# Tuning an antibody against a DUF2200 protein

The target, a DUF2200 domain-containing protein from *Cyclobacterium qasimii*: MHQVIEWLTGYDEKQQQALIASKATFETFFQQATLNPNVHLIKGLICGYRVEEITNQLTQQVRWLNKLVDELAKGKKMEKIMRVN

The starting antibody Fv: VH: DVQLQESGPSLVKPSQTLSLTCSVTGDLILVFQASWIRKFPGNRLEYMGYVKSDGKTYYNPSLKSRISITRDTSKNQYYLDLNSVTTEDTATYYCANRNGNYWGQGTLVTVSA VL: DIVLTQSPATLSVTPGNSVSLSCRASQSIGYMLHWYQQKSHESPRLLIKYTRWLVSGIPSRFSGSGSGTDFTLSINSVETEDFGMYFCQQAYTEIPTFGGGTKLEIK

In silico complex, binder last:
Amino acid sequence: MHQVIEWLTGYDEKQQQALIASKATFETFFQQATLNPNVHLIKGLICGYRVEEITNQLTQQVRWLNKLVDELAKGKKMEKIMRVN
Amino acid sequence: DVQLQESGPSLVKPSQTLSLTCSVTGDLILVFQASWIRKFPGNRLEYMGYVKSDGKTYYNPSLKSRISITRDTSKNQYYLDLNSVTTEDTATYYCANRNGNYWGQGTLVTVSA
Amino acid sequence: DIVLTQSPATLSVTPGNSVSLSCRASQSIGYMLHWYQQKSHESPRLLIKYTRWLVSGIPSRFSGSGSGTDFTLSINSVETEDFGMYFCQQAYTEIPTFGGGTKLEIK
Repeated sequence: MHQVIEWLTGYDEKQQQALIASKATFETFFQQATLNPNVHLIKGLICGYRVEEITNQLTQQVRWLNKLVDELAKGKKMEKIMRVN
Repeated sequence: DVQLQESGPSLVKPSQTLSLTCSVTGDLILVFQASWIRKFPGNRLEYMGYVKSDGKTYYNPSLKSRISITRDTSKNQYYLDLNSVTTEDTATYYCANRNGNYWGQGTLVTVSA
Repeated sequence: DIVLTQSPATLSVTPGNSVSLSCRASQSIGYMLHWYQQKSHESPRLLIKYTRWLVSGIPSRFSGSGSGTDFTLSINSVETEDFGMYFCQQAYTEIPTFGGGTKLEIK
């Protein structure tokens, strides 16, 4: 879990725990995040929407997170979740 | 919101170490990752390096032998040390968060004999 | 190092007209390109991140486009407060690099 979040956002485990403990909103969570350069390789459906087609910035960021977490929950291997160029 | 303030000397002699402090206040400072950027005369910007919350540092290769970025998490302060300066290190120095949302006001440092 | 080439170096415009500023990368950087504004005596201000995402509080007359190696910042109906320097910055590598800047000045 924390490895996927770190790949997406640049937050290490300690930062993730601080954000969870503060009950940060998704807007606050993504405000200081440093997105992985390969986020554009995240494609597919989550909650009925193709993530690559979402135009709203915050919505797309949240759906990227949801997509990767769903892949992890479905047993996808970490090297497939962490997109490489 | 996060507020950043650079402080330190405005004049440094060649061969000395340039030392600056970035003081950080505001929300969610525990997740803050400090970066240092400088602007030379003539409007050229250079990203110098950054420090992650775990203390791991990443430096511009052009500066790697001379640069040190450190922090004091108890004071919410981040430090830039640049060793063996020359007149070519004269610039306005900024601290900023890693993703560029928040910047300090900048401090001009002149390196002159 | 990834070199960013901004053109033109200086752009003179009458307020009310629209302009486009170019940033070209020496290799593909995907969408990992940010735009900053810097007015005289101010710190850089992030306008656009990741090619096209308008930062909160930035006027909608600013927009960004492009991908790979060619990127454009567009200002629709330039206002007097828009004059100053504009920099692109790649966020593809661990240590980012900046373009040389475009000065936007009143014609």

The heavy chain meets the target's helical Q15, A18 and L19 and the stretch from Q31 to T34. The light chain covers the target's loop residues L35 and P37 and helical Q57, Q60, Q61 and W64. Numbering is sequential along each chain, rather than by an antibody scheme.

Every structure and outcome here is a prediction, with nothing measured. Each trial changes the parent, the best design so far, and is compared with it.

## Trial 1: heavy-chain K52T, light-chain Y92G

The K52T/Y92G variant is predicted to bind far more weakly. Threonine cannot keep lysine's salt bridge to target E6, and glycine has nothing to replace tyrosine's contact with target P37 or hydrogen bond to N85. No reliable pose emerges.

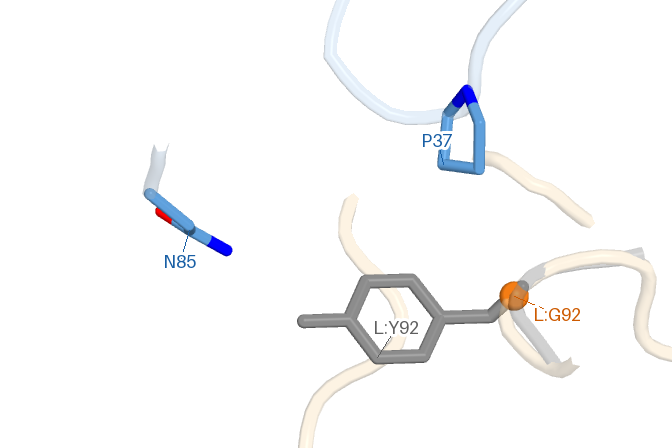
Light-chain Y92G, overlaid on the parent's pose near target P37 and N85, with old side chains gray, new ones orange and target residues blue. In every panel, a dashed line is a polar contact in that particular model; only those that persist from model to model count as bonds in the text.

## Trial 2: heavy-chain K52Y and R98G

These changes seem to hurt predicted binding badly. The charge paired with target E6 goes again, along with the arginine resting against target T34. With the pose uncertain, either loss could be responsible.

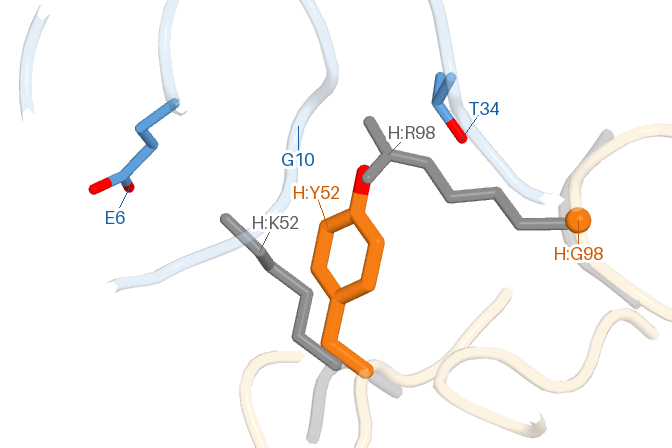
Heavy-chain K52Y and R98G with target E6, G10 and T34.

## Trial 3: heavy-chain V31F, light-chain W53L

With V31F and W53L, the computed outcome is a steep decline. The variant has no dependable pose. Phenylalanine may crowd valine's niche among target Y11, Q15 and L19, while leucine probably cannot span tryptophan's patch of L35, Q57, Q61 and W64.

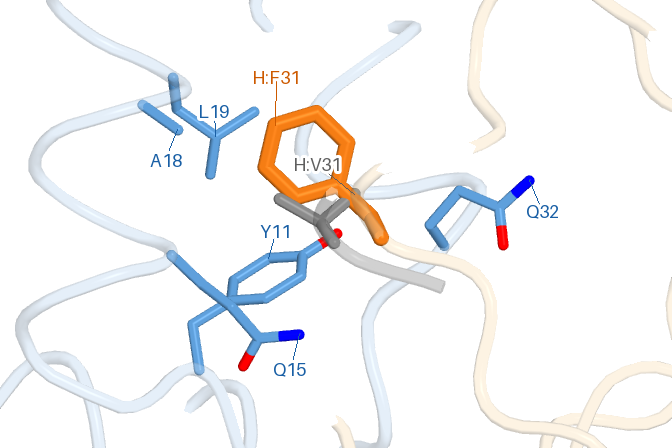
Heavy-chain V31F among target Y11, Q15 and L19.

## Trial 4: light-chain Y31F and Y50L

This variant is modelled to engage the target less strongly. F31 adds target V39 and W64 to its H40 contact. L50 still touches target L35 but cannot hydrogen-bond to its backbone, and light-chain W53 loses L35 and W64. Those losses may outweigh the gains.

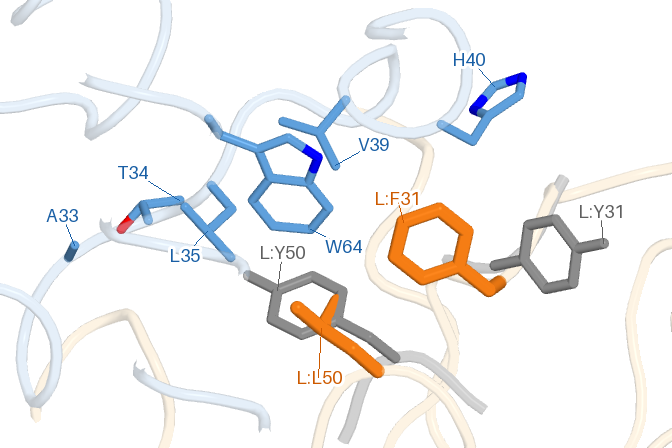
Light-chain Y50L and Y31F with target L35, V39, H40 and W64.

## Trial 5: heavy-chain L28S, light-chain Y92L

The pair looks very damaging to predicted binding. Serine shrinks the side chain lying against target T28, and leucine lacks the ring and hydroxyl that met target P37 and N85. Their new placement is unresolved.

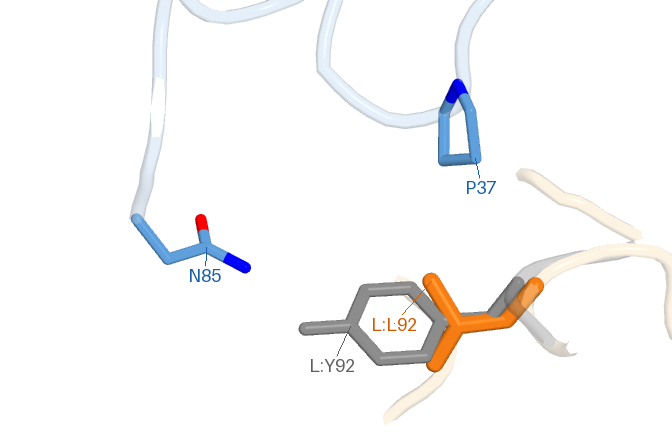
Light-chain Y92L near target P37 and N85.

## Trial 6: heavy-chain D54N, light-chain G30H

D54N and G30H bring a predicted improvement. Asparagine removes a negative charge close to target D12, probably easing repulsion. Histidine, where glycine had no lasting contact, rests against target H40 and hydrogen-bonds to it. Either could help, and both carry forward.

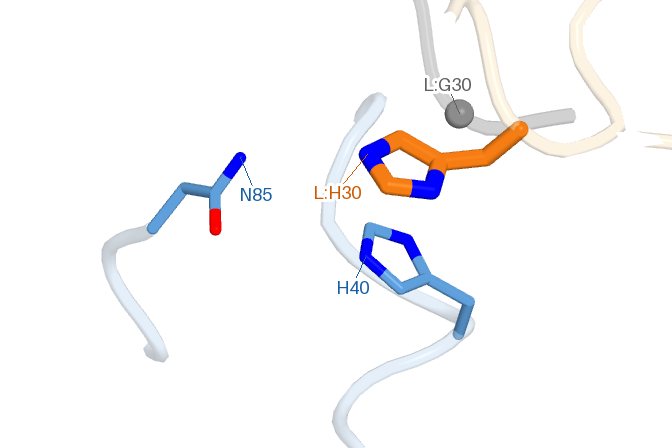
Light-chain G30H with target H40 and N85.

## Trial 7: heavy-chain F32L, light-chain Y50F

The variant is expected to bind much less strongly than the new parent. No trustworthy pose appears. F32 only grazed target Q15 and Q32, though it may support its own loop. Y50F deletes just a hydroxyl, the group suited to bonding with target L35's backbone.

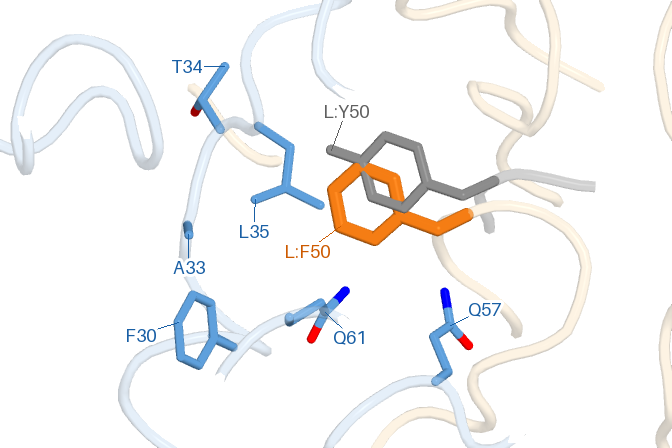
Light-chain Y50F near target A33, T34 and L35.

## Trial 8: heavy-chain R98Q and N99I

These changes seem to do little to predicted binding. Q98 keeps the contact with target T34. I99 stays against target Q32 but gives up hydrogen bonds to the backbone from Q31 to A33, which suggests they are dispensable. The parent stays.

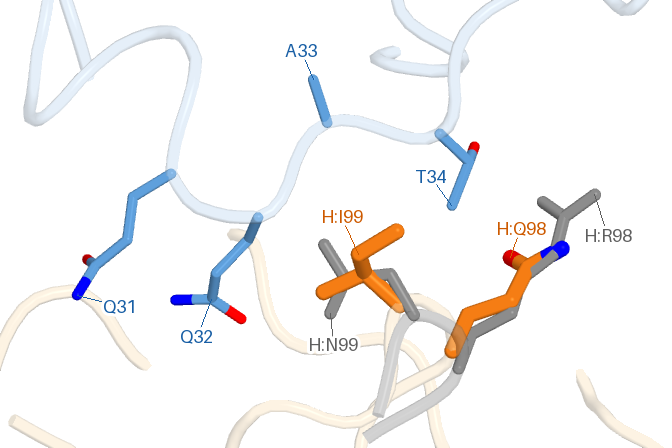
Heavy-chain N99I and R98Q along target Q31 to T34.

## Trial 9: heavy-chain L28I and Y102H

For L28I with Y102H, computed binding is about unchanged. Both positions loosen against target Q32, and the tyrosine's hydrogen bond to target Q31 goes. A new bond from heavy-chain N99 to target Q32 may compensate. Neither change is kept.

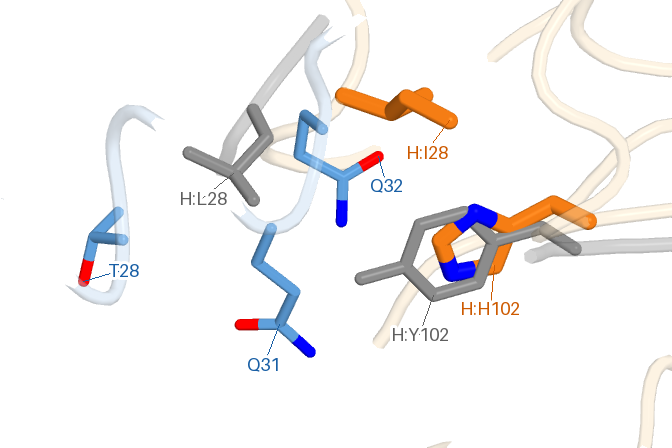
Heavy-chain L28I and Y102H with target T28, Q31 and Q32.

## Trial 10: light-chain Y50E and A91S

This variant is predicted to bind far less well. Its pose is unreliable. Glutamate swaps a ring for a charge beside hydrophobic target L35, plausibly a poor trade. A91 only brushed target P37, so contacts say little about the serine.

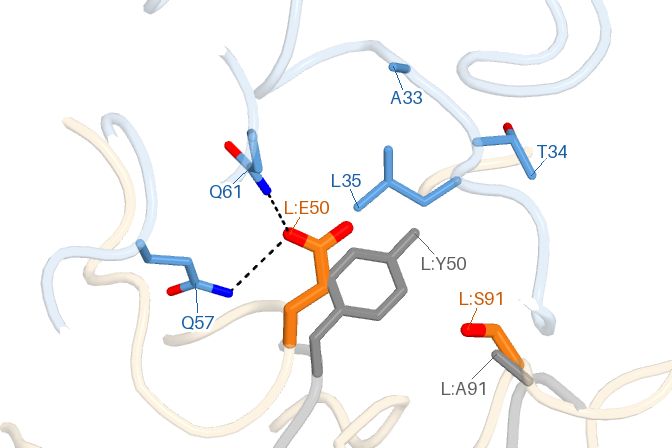
Light-chain Y50E and A91S, with target T34, L35 and Q57.

## Trial 11: heavy-chain V31Y, light-chain Y92W

The two changes appear to hurt modelled binding severely. No convincing pose forms. Tyrosine may overfill the space among target Y11, Q15, L19 and Q32. Tryptophan keeps an aromatic ring for target P37 but is bulkier and lacks the hydroxyl that reached N85.

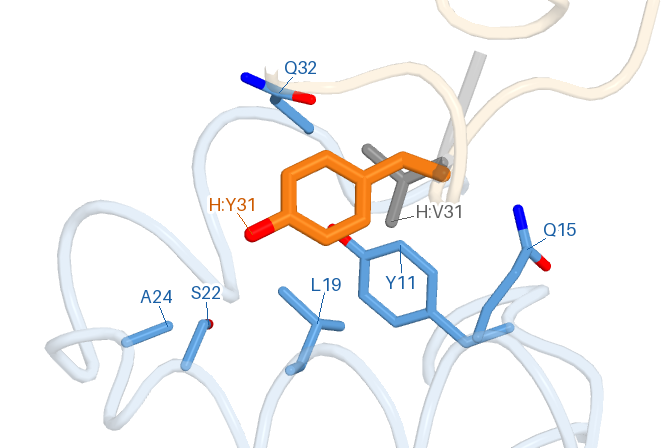
Heavy-chain V31Y near target Y11, Q15, L19 and Q32.

## Trial 12: heavy-chain S53A and Y102R

S53A and Y102R yield essentially no predicted difference. Alanine still touches target Q15 but loses serine's hydrogen bonds to D12 and Q15. Arginine drops tyrosine's contacts with target Q31 and Q32. These interactions look optional, and the parent remains.

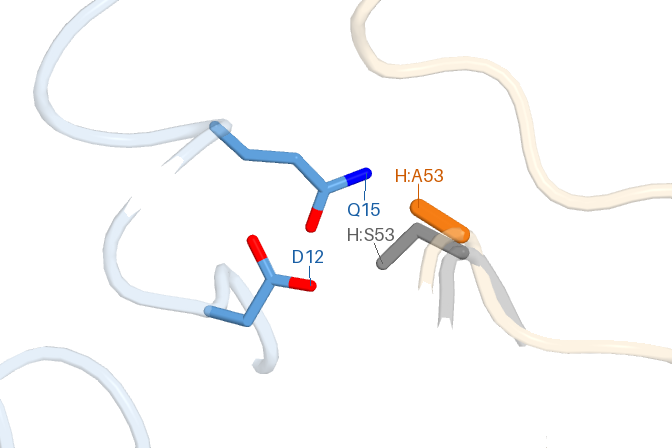
Heavy-chain S53A beside target D12 and Q15.

## Trial 13: heavy-chain N97V, light-chain Y50L

This variant's expected binding is far weaker. Valine cannot make asparagine's hydrogen bond to target Q32, nor leucine tyrosine's bond to the target L35 backbone. Unlike the earlier Y50L variant, this one has no credible pose, so N97V may add damage, though the parents differ.

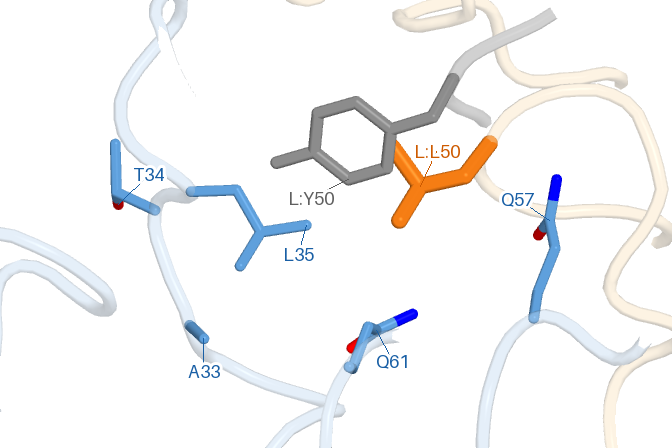
Light-chain Y50L near target A33, T34 and L35.

## Trial 14: heavy-chain L30T and N99Q

The pair seems to hurt predicted binding. Threonine loses leucine's contact with target A18. The longer Q99 keeps target Q32 and bonds to T34, but lets go of the Q31 and A33 backbone. Since N99I shed those bonds without evident cost, L30T is the likelier cause.

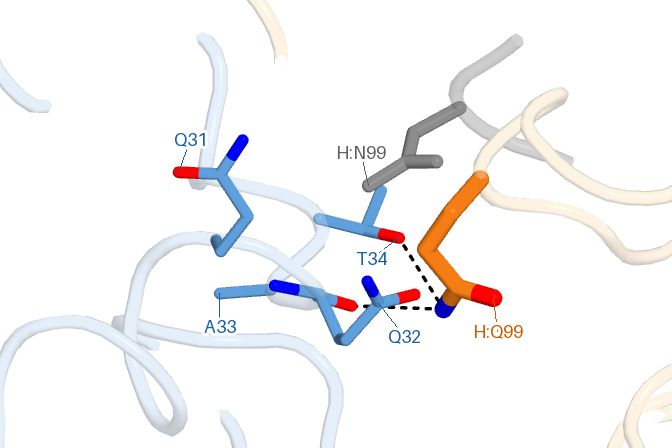
Heavy-chain N99Q along target Q31 to T34.

## Trial 15: heavy-chain V31I and Q33E

With V31I and Q33E, the computed result is an improvement. Where glutamine only skimmed target G10 and Q15, glutamate hydrogen-bonds to Q15, whose amide suits a carboxylate partner. I31 holds none of valine's contacts consistently here, so the contacts explain the gain only partly. Both changes join the parent.

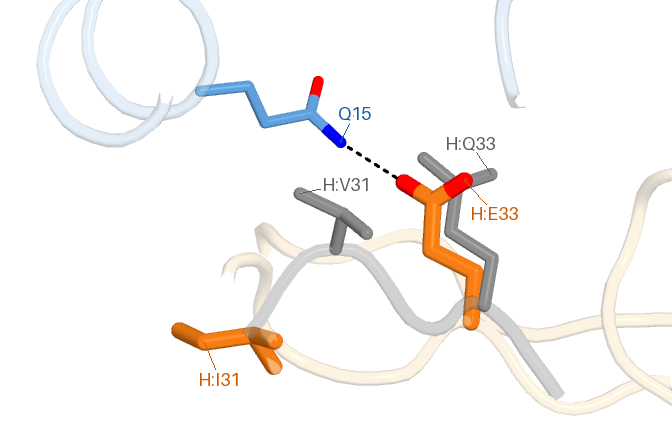
Heavy-chain V31I and Q33E near target Q15, with the old binder overlaid on the new pose.

## Trial 16: light-chain Y50W and Y92Q

The variant is modelled to bind much more weakly. W50 spreads over target F30, L35 and Q61 but loses the L35 backbone bond, and Q92 scarcely reaches target P37. Despite added packing nearby, hydrogen bonds to target A33, Q60 and N85 disappear, suggesting a shifted fit.

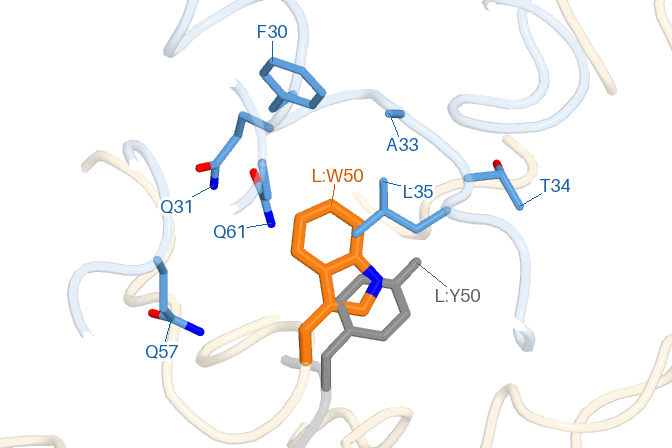
Light-chain Y50W among target F30, L35, Q57 and Q61.

## Trial 17: heavy-chain L30I and N101Y

These changes appear to weaken predicted binding. Both gain contacts: I30 with target Y11, Q15 and L19, and Y101 with Q31 and Q32. Yet the same bonds to target A33, Q60 and N85 vanish, so local gains may come at the expense of the wider interface.

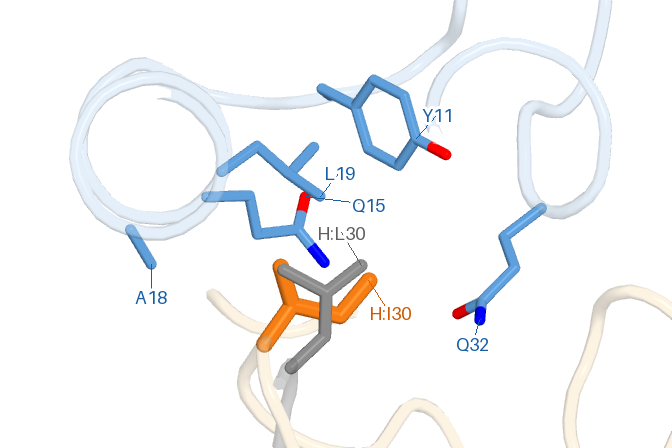
Heavy-chain L30I near target Y11, Q15, A18 and L19.

## Trial 18: heavy-chain N99A, light-chain K49Q

N99A and K49Q give a predicted improvement. Alanine stays against target Q32 without asparagine's backbone bonds. Framework residue Q49 drops lysine's bond to the target Q31 backbone, which heavy-chain N101 now engages. The loop may settle more comfortably, but contacts alone do not explain the gain. Both changes are kept.

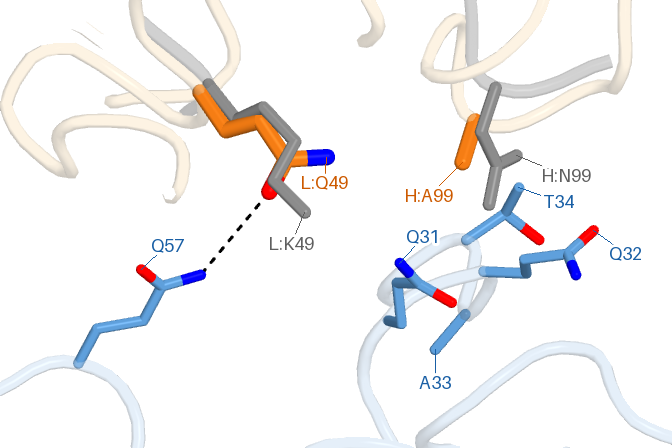
Heavy-chain N99A and light-chain K49Q with target Q31, Q32, A33 and Q57.

## The final design

The best design combines heavy-chain V31I, Q33E, D54N and N99A with light-chain G30H and K49Q. It is predicted to bind far better than the start, in a well-defined pose where heavy-chain I31 does contact target Q15, L19 and Q32.

Its sequence: VH: DVQLQESGPSLVKPSQTLSLTCSVTGDLILIFEASWIRKFPGNRLEYMGYVKSNGKTYYNPSLKSRISITRDTSKNQYYLDLNSVTTEDTATYYCANRAGNYWGQGTLVTVSA VL: DIVLTQSPATLSVTPGNSVSLSCRASQSIHYMLHWYQQKSHESPRLLIQYTRWLVSGIPSRFSGSGSGTDFTLSINSVETEDFGMYFCQQAYTEIPTFGGGTKLEIK

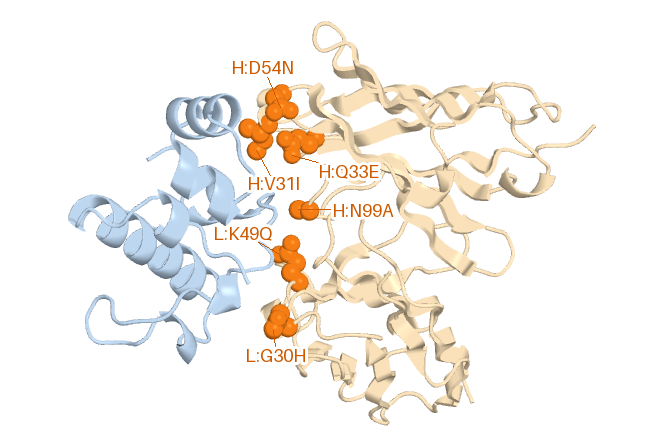
The final complex, with the target pale blue, the binder pale orange and changed side chains as orange spheres.

## What this target wants

Changes came in pairs, so single-position preferences are inferences. On the light chain, the predictions favor Y50, with a ring against target L35 and a hydroxyl for its backbone, and Y92 against target P37. Every variant replacing either fares worse. They also favor keeping broad W53 by the target's Q57 to W64 helix, and histidine at light-chain 30 facing target H40.

On the heavy chain, they favor L30, valine or isoleucine at 31, E33 bonding to target Q15, N97 bonding to target Q32 and a neutral residue at 54 near target D12. Alanine suffices at 99, alongside light-chain Q49, while heavy-chain 53 and 102 look tolerant.

The predictions discourage aromatics at heavy-chain 31 and replacing heavy-chain K52, although its salt bridge is absent from the final pose. They also warn against adding bulk that wins local contacts while costing hydrogen bonds elsewhere.